Side-chain changes in a nanobody designed against Sigma-70 region 2

The target is Sigma-70 region 2 from Eubacteriales, with the sequence: MEDILSVPQTYTEYELEEITPIINKWLLTLSKKEQALFILRYWQGESVKSIAKQWNTSSNKLSGKLFRLRNNLKQALEKEGIFL

The starting nanobody, numbered sequentially along the chain rather than by an antibody scheme, is: QVQLVESGGGSVQAGGSLRLSCAASGTISDLPLMGWFRQAPGKEREGVAALDLFDDKTYYADSVKGRFTVSLDNAKNTVYLQMNSLKPEDTALYYCAAALWGGRNRLRESYYVYWGQGTQVTVSA

The predicted pose of the binder on its target:
């Protein structure tokens, strides 16, 4: 269930173009810190360890937050008819 | 939560130059993608230029390549659109916009979630 966020090259151009507006609107619903975490991890490709070091926190705590964010995004995509 | 305010619009004769500014209420470097859009009377709004703030890559519509340049001044928290060699067909309401997540086509309007109110540019023959 992380495939679209972890391996974007494996999706068709159509699928990426359809989800991008949804991701943008979904990101607006998050706090600034949640937005930054998601963007650093999944757009800029930073590892959880690197982010944890920058933010003076544990990798386990960030992984837990990322898991909840991915599930919340999955639900937002499903409301738009996109099942991953 | 983020507010974008455009300025620098005005009237100029063909061949002239203008520089548009877009000031952000938050830290502009926290916005991964900034774009400029324009809407001429009776036309749909179209993407003009975009700046990816992660890697500093720029993107331009074919109609403005070589004439328009998008840039960032982090110290002033401001994105600029330098418009040179202006033509009457560049007459439009120009919008600054931002997106939190980039897709393949950085000029696609549907990606952008923060919008300014627009600044008018009028180019007379």
């Amino acid at each position: 269930m992380e495939d679209i966020l972890s391996v974007p090259q494996t999706y068709t151009e159509y699928e990426l173009e359809e989800i991008t507006p949804i991701i943008n609107k979904w990101l607006l619903t998050l706090s600034k810190k949640e937005q930054a975490l998601f963007i650093l991890r999944y757009w800029q490709g930073e590892s959880v360890k690197s982010i944890a070091k920058q933010w003076n926190t544990s990798s386990n705590k960030l992984s837990g937050k990322l898991f909840r964010l991915r599930n919340n995004l999955k639900q937002a995509l499903e409301k738009e008819g996109i099942f991953l | 939560q983020v507010q974008l305010v455009e300025s620098g619009g005005g009237s100029v004769q063909a061949g002239g130059s203008l520089r548009l500014s877009c000031a952000a209420s938050g830290t502009i470097s926290d916005l991964p993608l900034m774009g400029w859009f324009r809407q001429a009377p009776g036309k749909e709004r179209e993407g003009v230029a975009a700046l990816d703030l992660f890697d500093d890559k720029t993107y331009y519509a074919d109609s403005v390549k070589g004439r328009f340049t998008v840039s960032l001044d982090n110290a002033k928290n401001t994105v600029y659109l330098q418009m040179n060699s202006l033509k009457p067909e560049d007459t439009a309401l120009y919008y600054c916009a931002a997106a939190l997540w980039g897709g393949r086509n950085r000029l696609r309007e549907s990606y952008y979630v923060y919008w300014g109110q627009g600044t008018q540019v009028t180019v007379s023959a």

All structures described here, and all gains, losses and neutral effects, are computed estimates rather than measurements.

The first round makes the changes L100Y/Y111H in the binder's CDR3, with the starting design as the template. Both original residues form backbone hydrogen bonds to target N24. L100 also rests against target L27, while Y111 hydrogen-bonds to target E17 and lies over T20 and P21. Predicted binding is essentially unchanged, and the template is kept. Y100 extends to target L28 and Q35, hydrogen-bonding to the latter, and H111 reproduces the contacts of the tyrosine. Binder W101 meanwhile loses touch with target L27 and F38, so gains and losses may cancel.

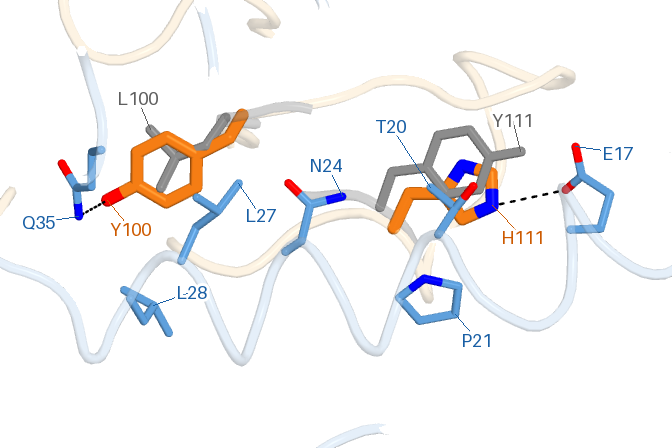
L100Y/Y111H beside target E17, N24, L27, L28 and Q35, with old side chains in gray, new ones in orange and target residues in blue. Throughout, dashed lines are the polar contacts of just the one model drawn; only those that persist from model to model count as bonds in the text.

The second round tests L100F, replacing only the leucine that meets target L27 and N24. The predicted effect is neutral, and leucine stays. The phenyl ring reaches target L28, Q35 and I39 as well, but binder W101 again loses L27, and binder Y111 loses its hydrogen bond to E17. There seems to be room for a ring here, without any net reward for filling it.

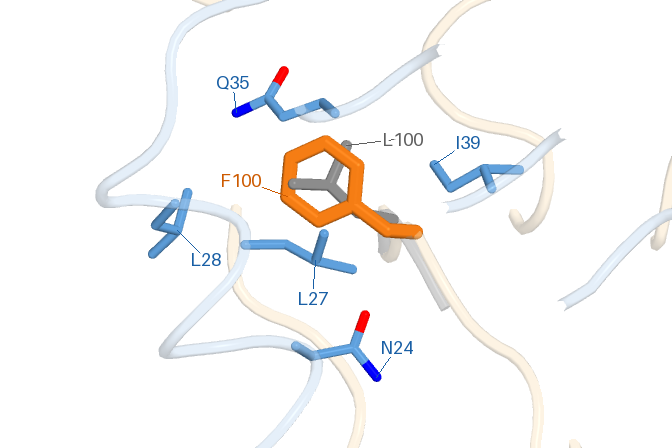
L100F with target N24, L27, L28, Q35 and I39.

In the third round, Y114T replaces a CDR3 tyrosine that leans on target L28. Computed binding goes down, and the change is dropped. The variant cannot be placed reliably on the target, so its contacts are unknown. One plausible reading is that threonine is too short to cover the leucine as the ring does.

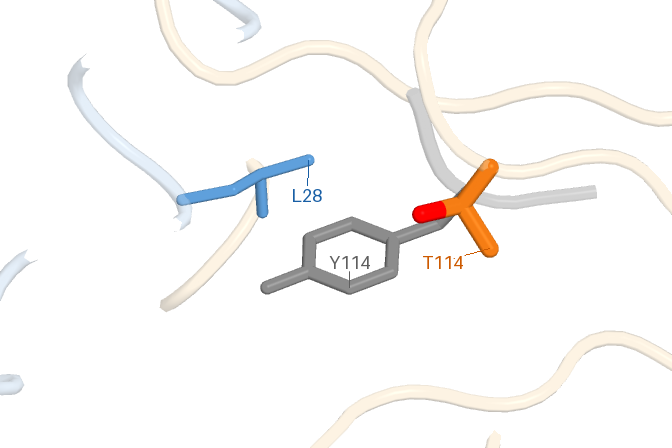
Y114T with target L28.

The fourth round introduces W101L. This CDR3 tryptophan sits against a hydrophobic patch formed by target I23, L27, F38, I39, Y42 and W43, and its backbone bonds to N24. The change is predicted to strengthen binding, and the variant becomes the template. Leucine keeps the backbone bond and the contacts with I23, L27 and W43, while giving up the rest of the patch. Since it does better while touching less, a compact aliphatic group may fit here more comfortably than the bulky indole.

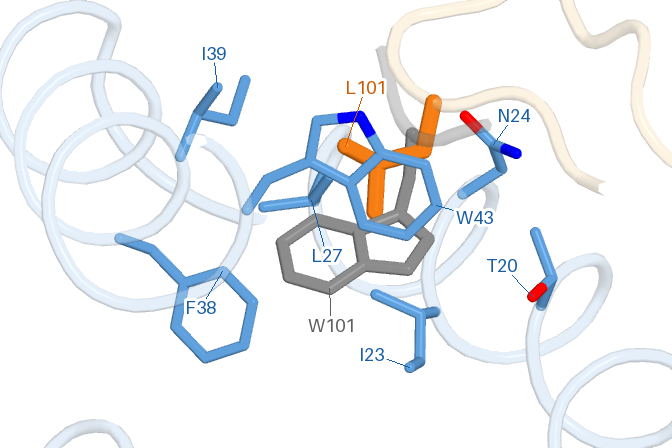
W101L among target I23, N24, L27, F38, I39 and W43.

Round five turns to CDR1 with D30L, where the aspartate only grazes target K32. Predicted binding is sharply reduced, so aspartate is retained. The leucine finds no lasting partner on the target. Removing a negative charge near the lysine and exposing a greasy side chain could both be costly, although so faint a contact hardly explains the size of the loss.

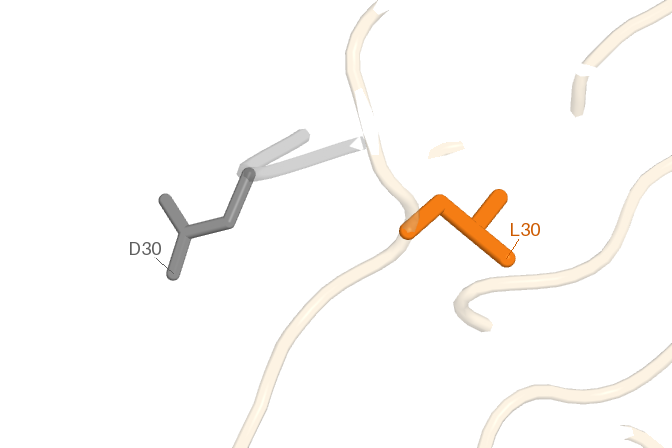
D30L, with the old binder laid onto the new pose and no target residue near enough to be drawn.

Round six combines P32A/S110A. In the current template, binder P32 in CDR1 has no persistent contact with the target, and S110 in CDR3 touches target P21. The pair underperforms in silico and is not adopted. A32 likewise stays clear of the target and A110 still meets P21, but binder F54 loses its hold on target I39, W43 and Q44. The rigid proline may help to position that phenylalanine, though the effects of the two changes cannot be separated.

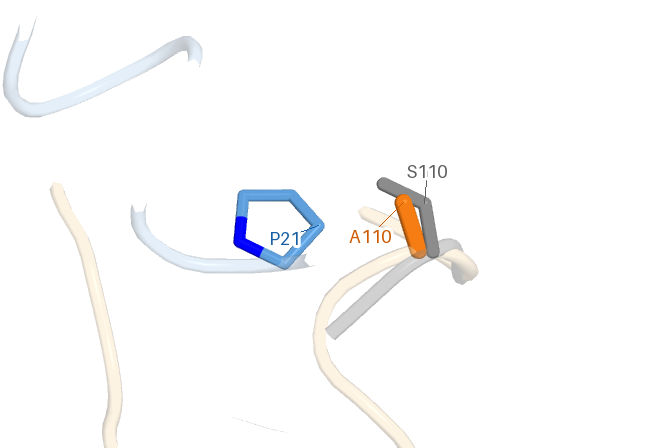
S110A with target P21.

Round seven makes the change F54I, at the CDR2 residue that lies across target I39, W43 and Q44. The predicted effect is negative, and phenylalanine remains. Isoleucine reaches only W43, which suggests that a short side chain branched close to the backbone adapts poorly to this surface.

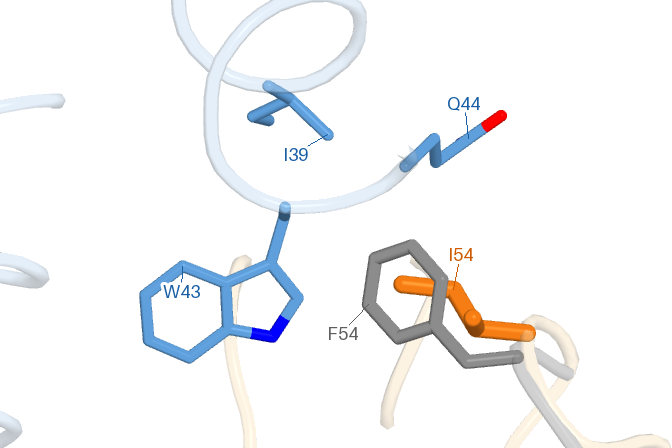
F54I with target I39, W43 and Q44.

In round eight, R104M replaces a CDR3 arginine that rests on target E17 and forms a backbone hydrogen bond to it. Computed binding holds about level, leaving the template as it is. Methionine merely brushes target E13 and E17. Despite these acidic neighbours, the positive charge at binder position 104 appears to contribute little in this template.

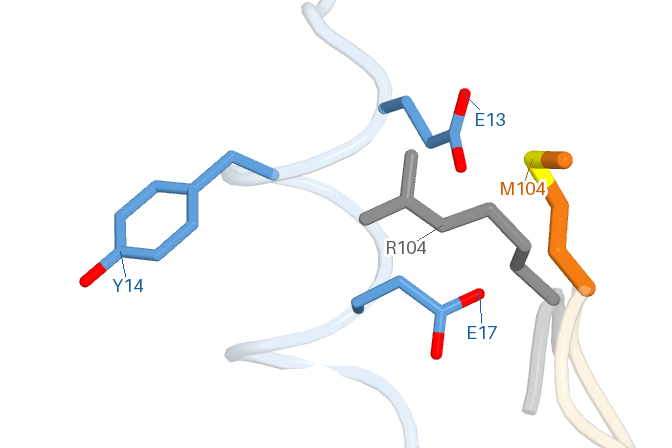
R104M with target E13, Y14 and E17.

Round nine tests V113L, enlarging a CDR3 valine that nestles against target N24, K25 and L28. The change is predicted to weaken binding greatly and is discarded. Leucine touches the same residues, but binder R108 loses its hydrogen bond to the backbone of target E17. The longer side chain may crowd the helix and disturb the seating of the loop further along.

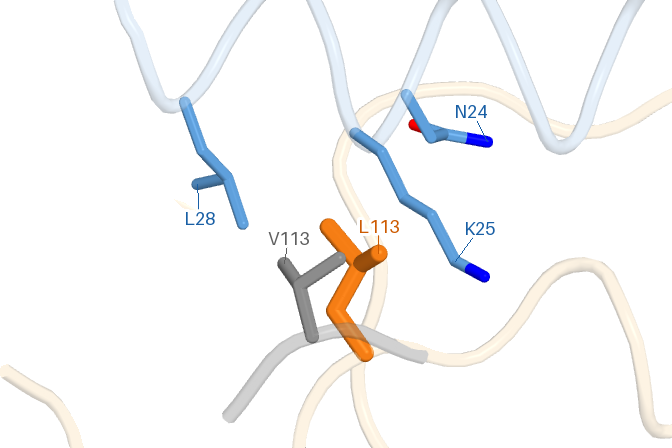
V113L with target N24, K25 and L28.

Round ten introduces S110R at the serine that touches target P21. Predicted binding is reduced, and the template stands. Arginine keeps the P21 contact and adds a salt bridge to target E18, while the side chain of binder R104 moves from target E17 towards E13. An exposed salt bridge often fails to repay the cost of ordering and desolvating a long charged side chain, which may be the case here.

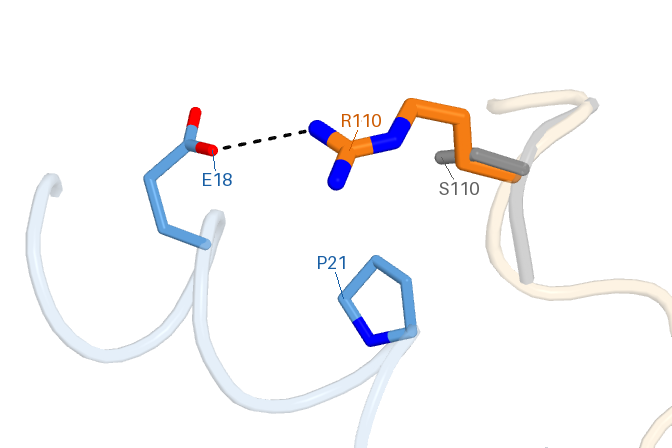
S110R with target E18 and P21.

Round eleven applies F54I/G102Y. Binder F54 covers target I39, W43 and Q44, whereas G102 in CDR3 makes only glancing contact with target T20 and W43. Computed binding goes down, and neither change is kept. The nanobody shifts on the target, bringing I54 against A36 and Y102 against I39, and binder L100 and L101 both lose their backbone bonds to N24. The bulky tyrosine may drive this movement, but F54I is already unfavorable alone, so the tyrosine's share of the loss is uncertain.

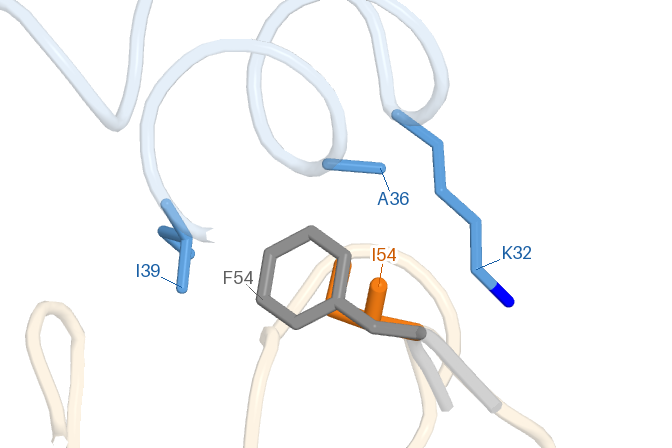
F54I with target K32, A36 and I39, the old binder being laid onto the new pose.

Round twelve combines G102P/S110A, altering the glycine that skims target T20 and W43 and the serine next to target P21. Predicted binding is improved, and both changes enter the template. P102 settles against W43, and A110 preserves the contact with P21. Proline may stiffen the loop in a suitable shape, and a methyl group is a reasonable partner for the nonpolar ring of P21. Neither change is tested alone, so the credit belongs to the pair.

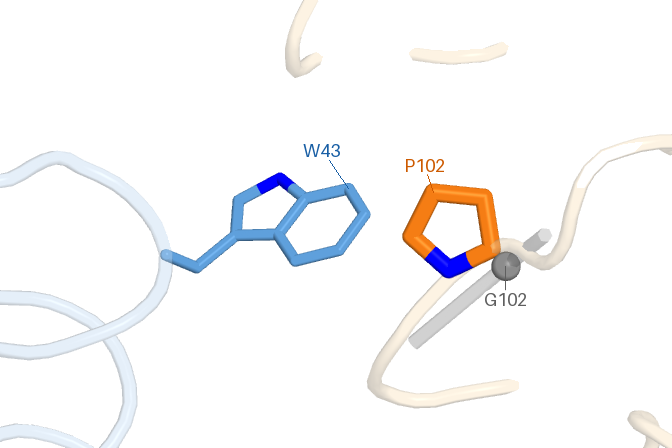
G102P with target W43.

In round thirteen, L101I exchanges leucine for its isomer. In this template, the leucine contacts target L27 and W43 and bonds through its backbone to N24. The variant outperforms the template in silico and takes its place. Isoleucine retains these interactions and adds target T20 and I23, although binder P102 no longer presses on W43. As size and hydrophobicity hardly differ, the gain probably comes from shape, with the earlier branch fitting better against the target helix.

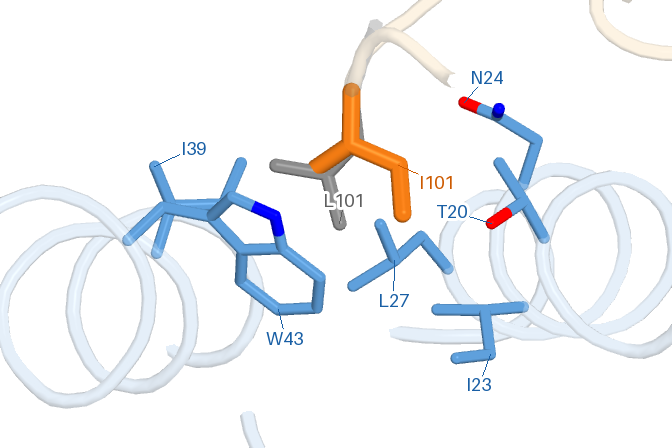
L101I among target T20, I23, N24, L27, I39 and W43.

Round fourteen tests I101H, replacing the isoleucine now set among target T20, I23, L27 and W43. The predicted effect is strongly negative, and isoleucine stays. Histidine loses T20 but keeps the other contacts, including the backbone bond to N24. With so similar a footprint, the likely penalty is the burial of a polar ring in hydrophobic surroundings.

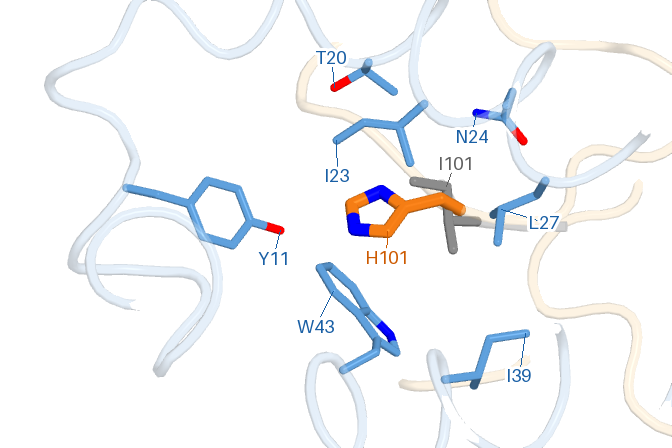
I101H among target Y11, T20, I23, N24, L27, I39 and W43.

Round fifteen examines Y111H alone. The tyrosine lies along target E17, T20 and P21, with a hydrogen bond to E17 and a backbone bond to N24. Predicted binding is about the same, so the change is not carried forward. Histidine gives up P21 but maintains the hydrogen bonding, and the backbone of binder N105 gains a bond to E17. As in the first round, either ring seems adequate, perhaps because each can donate a hydrogen bond to the glutamate.

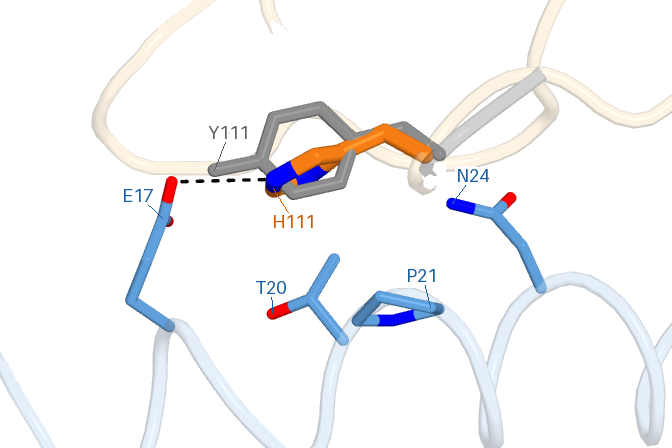
Y111H with target E17, T20, P21 and N24.

Round sixteen applies F54M/R104K. Binder F54 spans target I39, W43 and Q44, and R104 now forms a salt bridge with target E13 alongside its backbone bond to E17. The pair performs on a par with the template in silico and is set aside. Lysine reproduces the interactions of arginine, while methionine touches only W43. Isoleucine loses the same contacts in round seven and fares worse, so contacts alone do not explain the difference. Flexible methionine may adapt better, or the lysine may offset a loss.

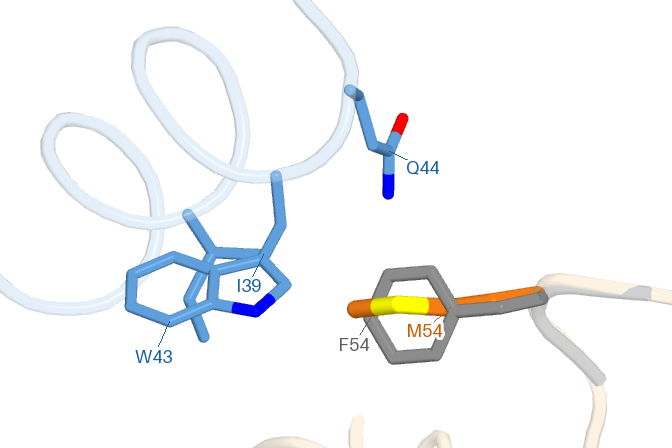
F54M with target I39, W43 and Q44.

Round seventeen makes the changes D30Y/L100W. In this template, binder D30 forms a salt bridge with target K32, and L100 still meets L27 and bonds to N24. Computed binding falls steeply, and the template is retained. Y30 has no stable contact, while W100 spreads onto target L28, Q35 and I39, and binder I101 loses I23. Loss of the aspartate is a likely cause, given the result for D30L and the tolerance of smaller rings at position 100, but crowding by tryptophan cannot be excluded.

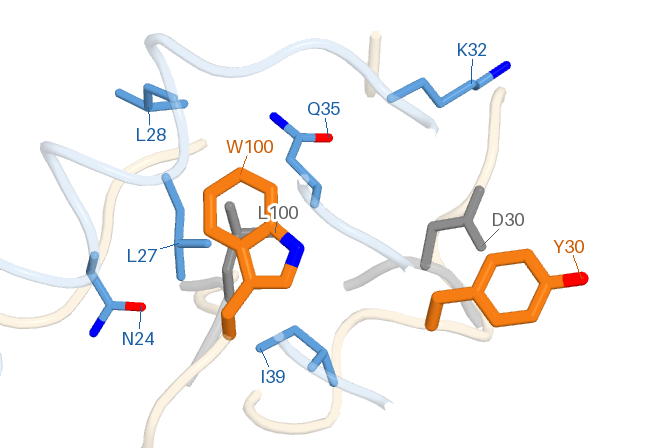
D30Y/L100W with target N24, L27, L28, K32, Q35 and I39.

Round eighteen introduces N105D at a CDR3 asparagine in marginal contact with target E17. The predicted effect is neutral, and asparagine is kept. Aspartate is just as peripheral, presumably too distant or too well solvated for its charge to repel the glutamate appreciably.

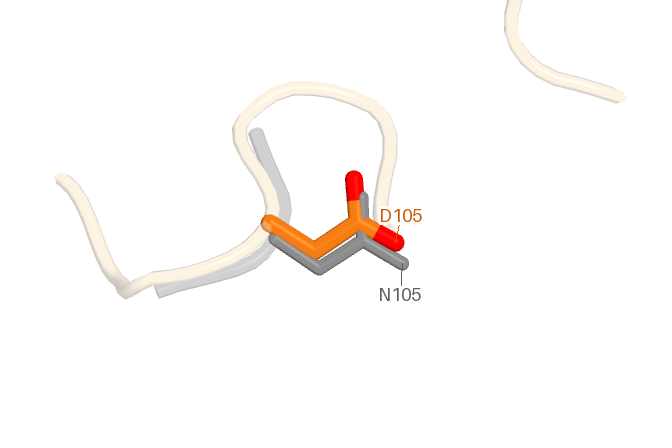
N105D, with no target residue near enough to be drawn.

The best design overall is the template established in round thirteen, which carries W101I/G102P/S110A relative to the start. Its predicted binding is far better than that of the starting nanobody, and its interface is modelled with moderate confidence. Its sequence is: QVQLVESGGGSVQAGGSLRLSCAASGTISDLPLMGWFRQAPGKEREGVAALDLFDDKTYYADSVKGRFTVSLDNAKNTVYLQMNSLKPEDTALYYCAAALIPGRNRLREAYYVYWGQGTQVTVSA

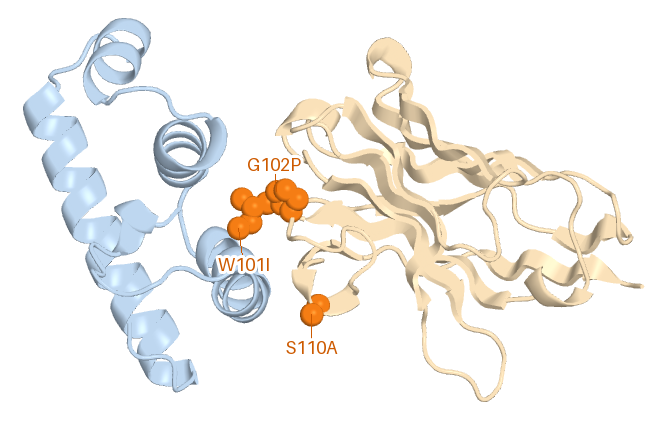
The whole final complex, with the target in pale blue, the binder in pale orange and the side chains of W101I/G102P/S110A as orange spheres.

Taken together, the predictions favor a binder that lays CDR3 along the target helix from E17 to L28, with backbone hydrogen bonds from binder positions 100, 101 and 111 to target N24. Position 101 is best served by a compact aliphatic side chain facing target I23, L27 and W43, with isoleucine ahead of leucine and leucine ahead of tryptophan. The models also prefer the small valine at binder position 113, tyrosine at 114 against target L28, and aspartate at 30 near target K32. Phenylalanine suits position 54, against target I39, W43 and Q44, and proline at 102 with alanine at 110 is favorable as a pair. Target E17 is met by binder R108, which is never varied, and by a hydrogen-bonding ring at 111.

Binder positions 100, 104 and 105 accept some substitution without predicted benefit. The predictions argue against a polar ring at 101, a longer side chain at 113 and replacement of the acid at 30, and less strongly against isoleucine at 54, arginine at 110 and threonine at 114. On this target, they favor side chains of well-matched shape and polarity over larger ones that simply touch more of the surface.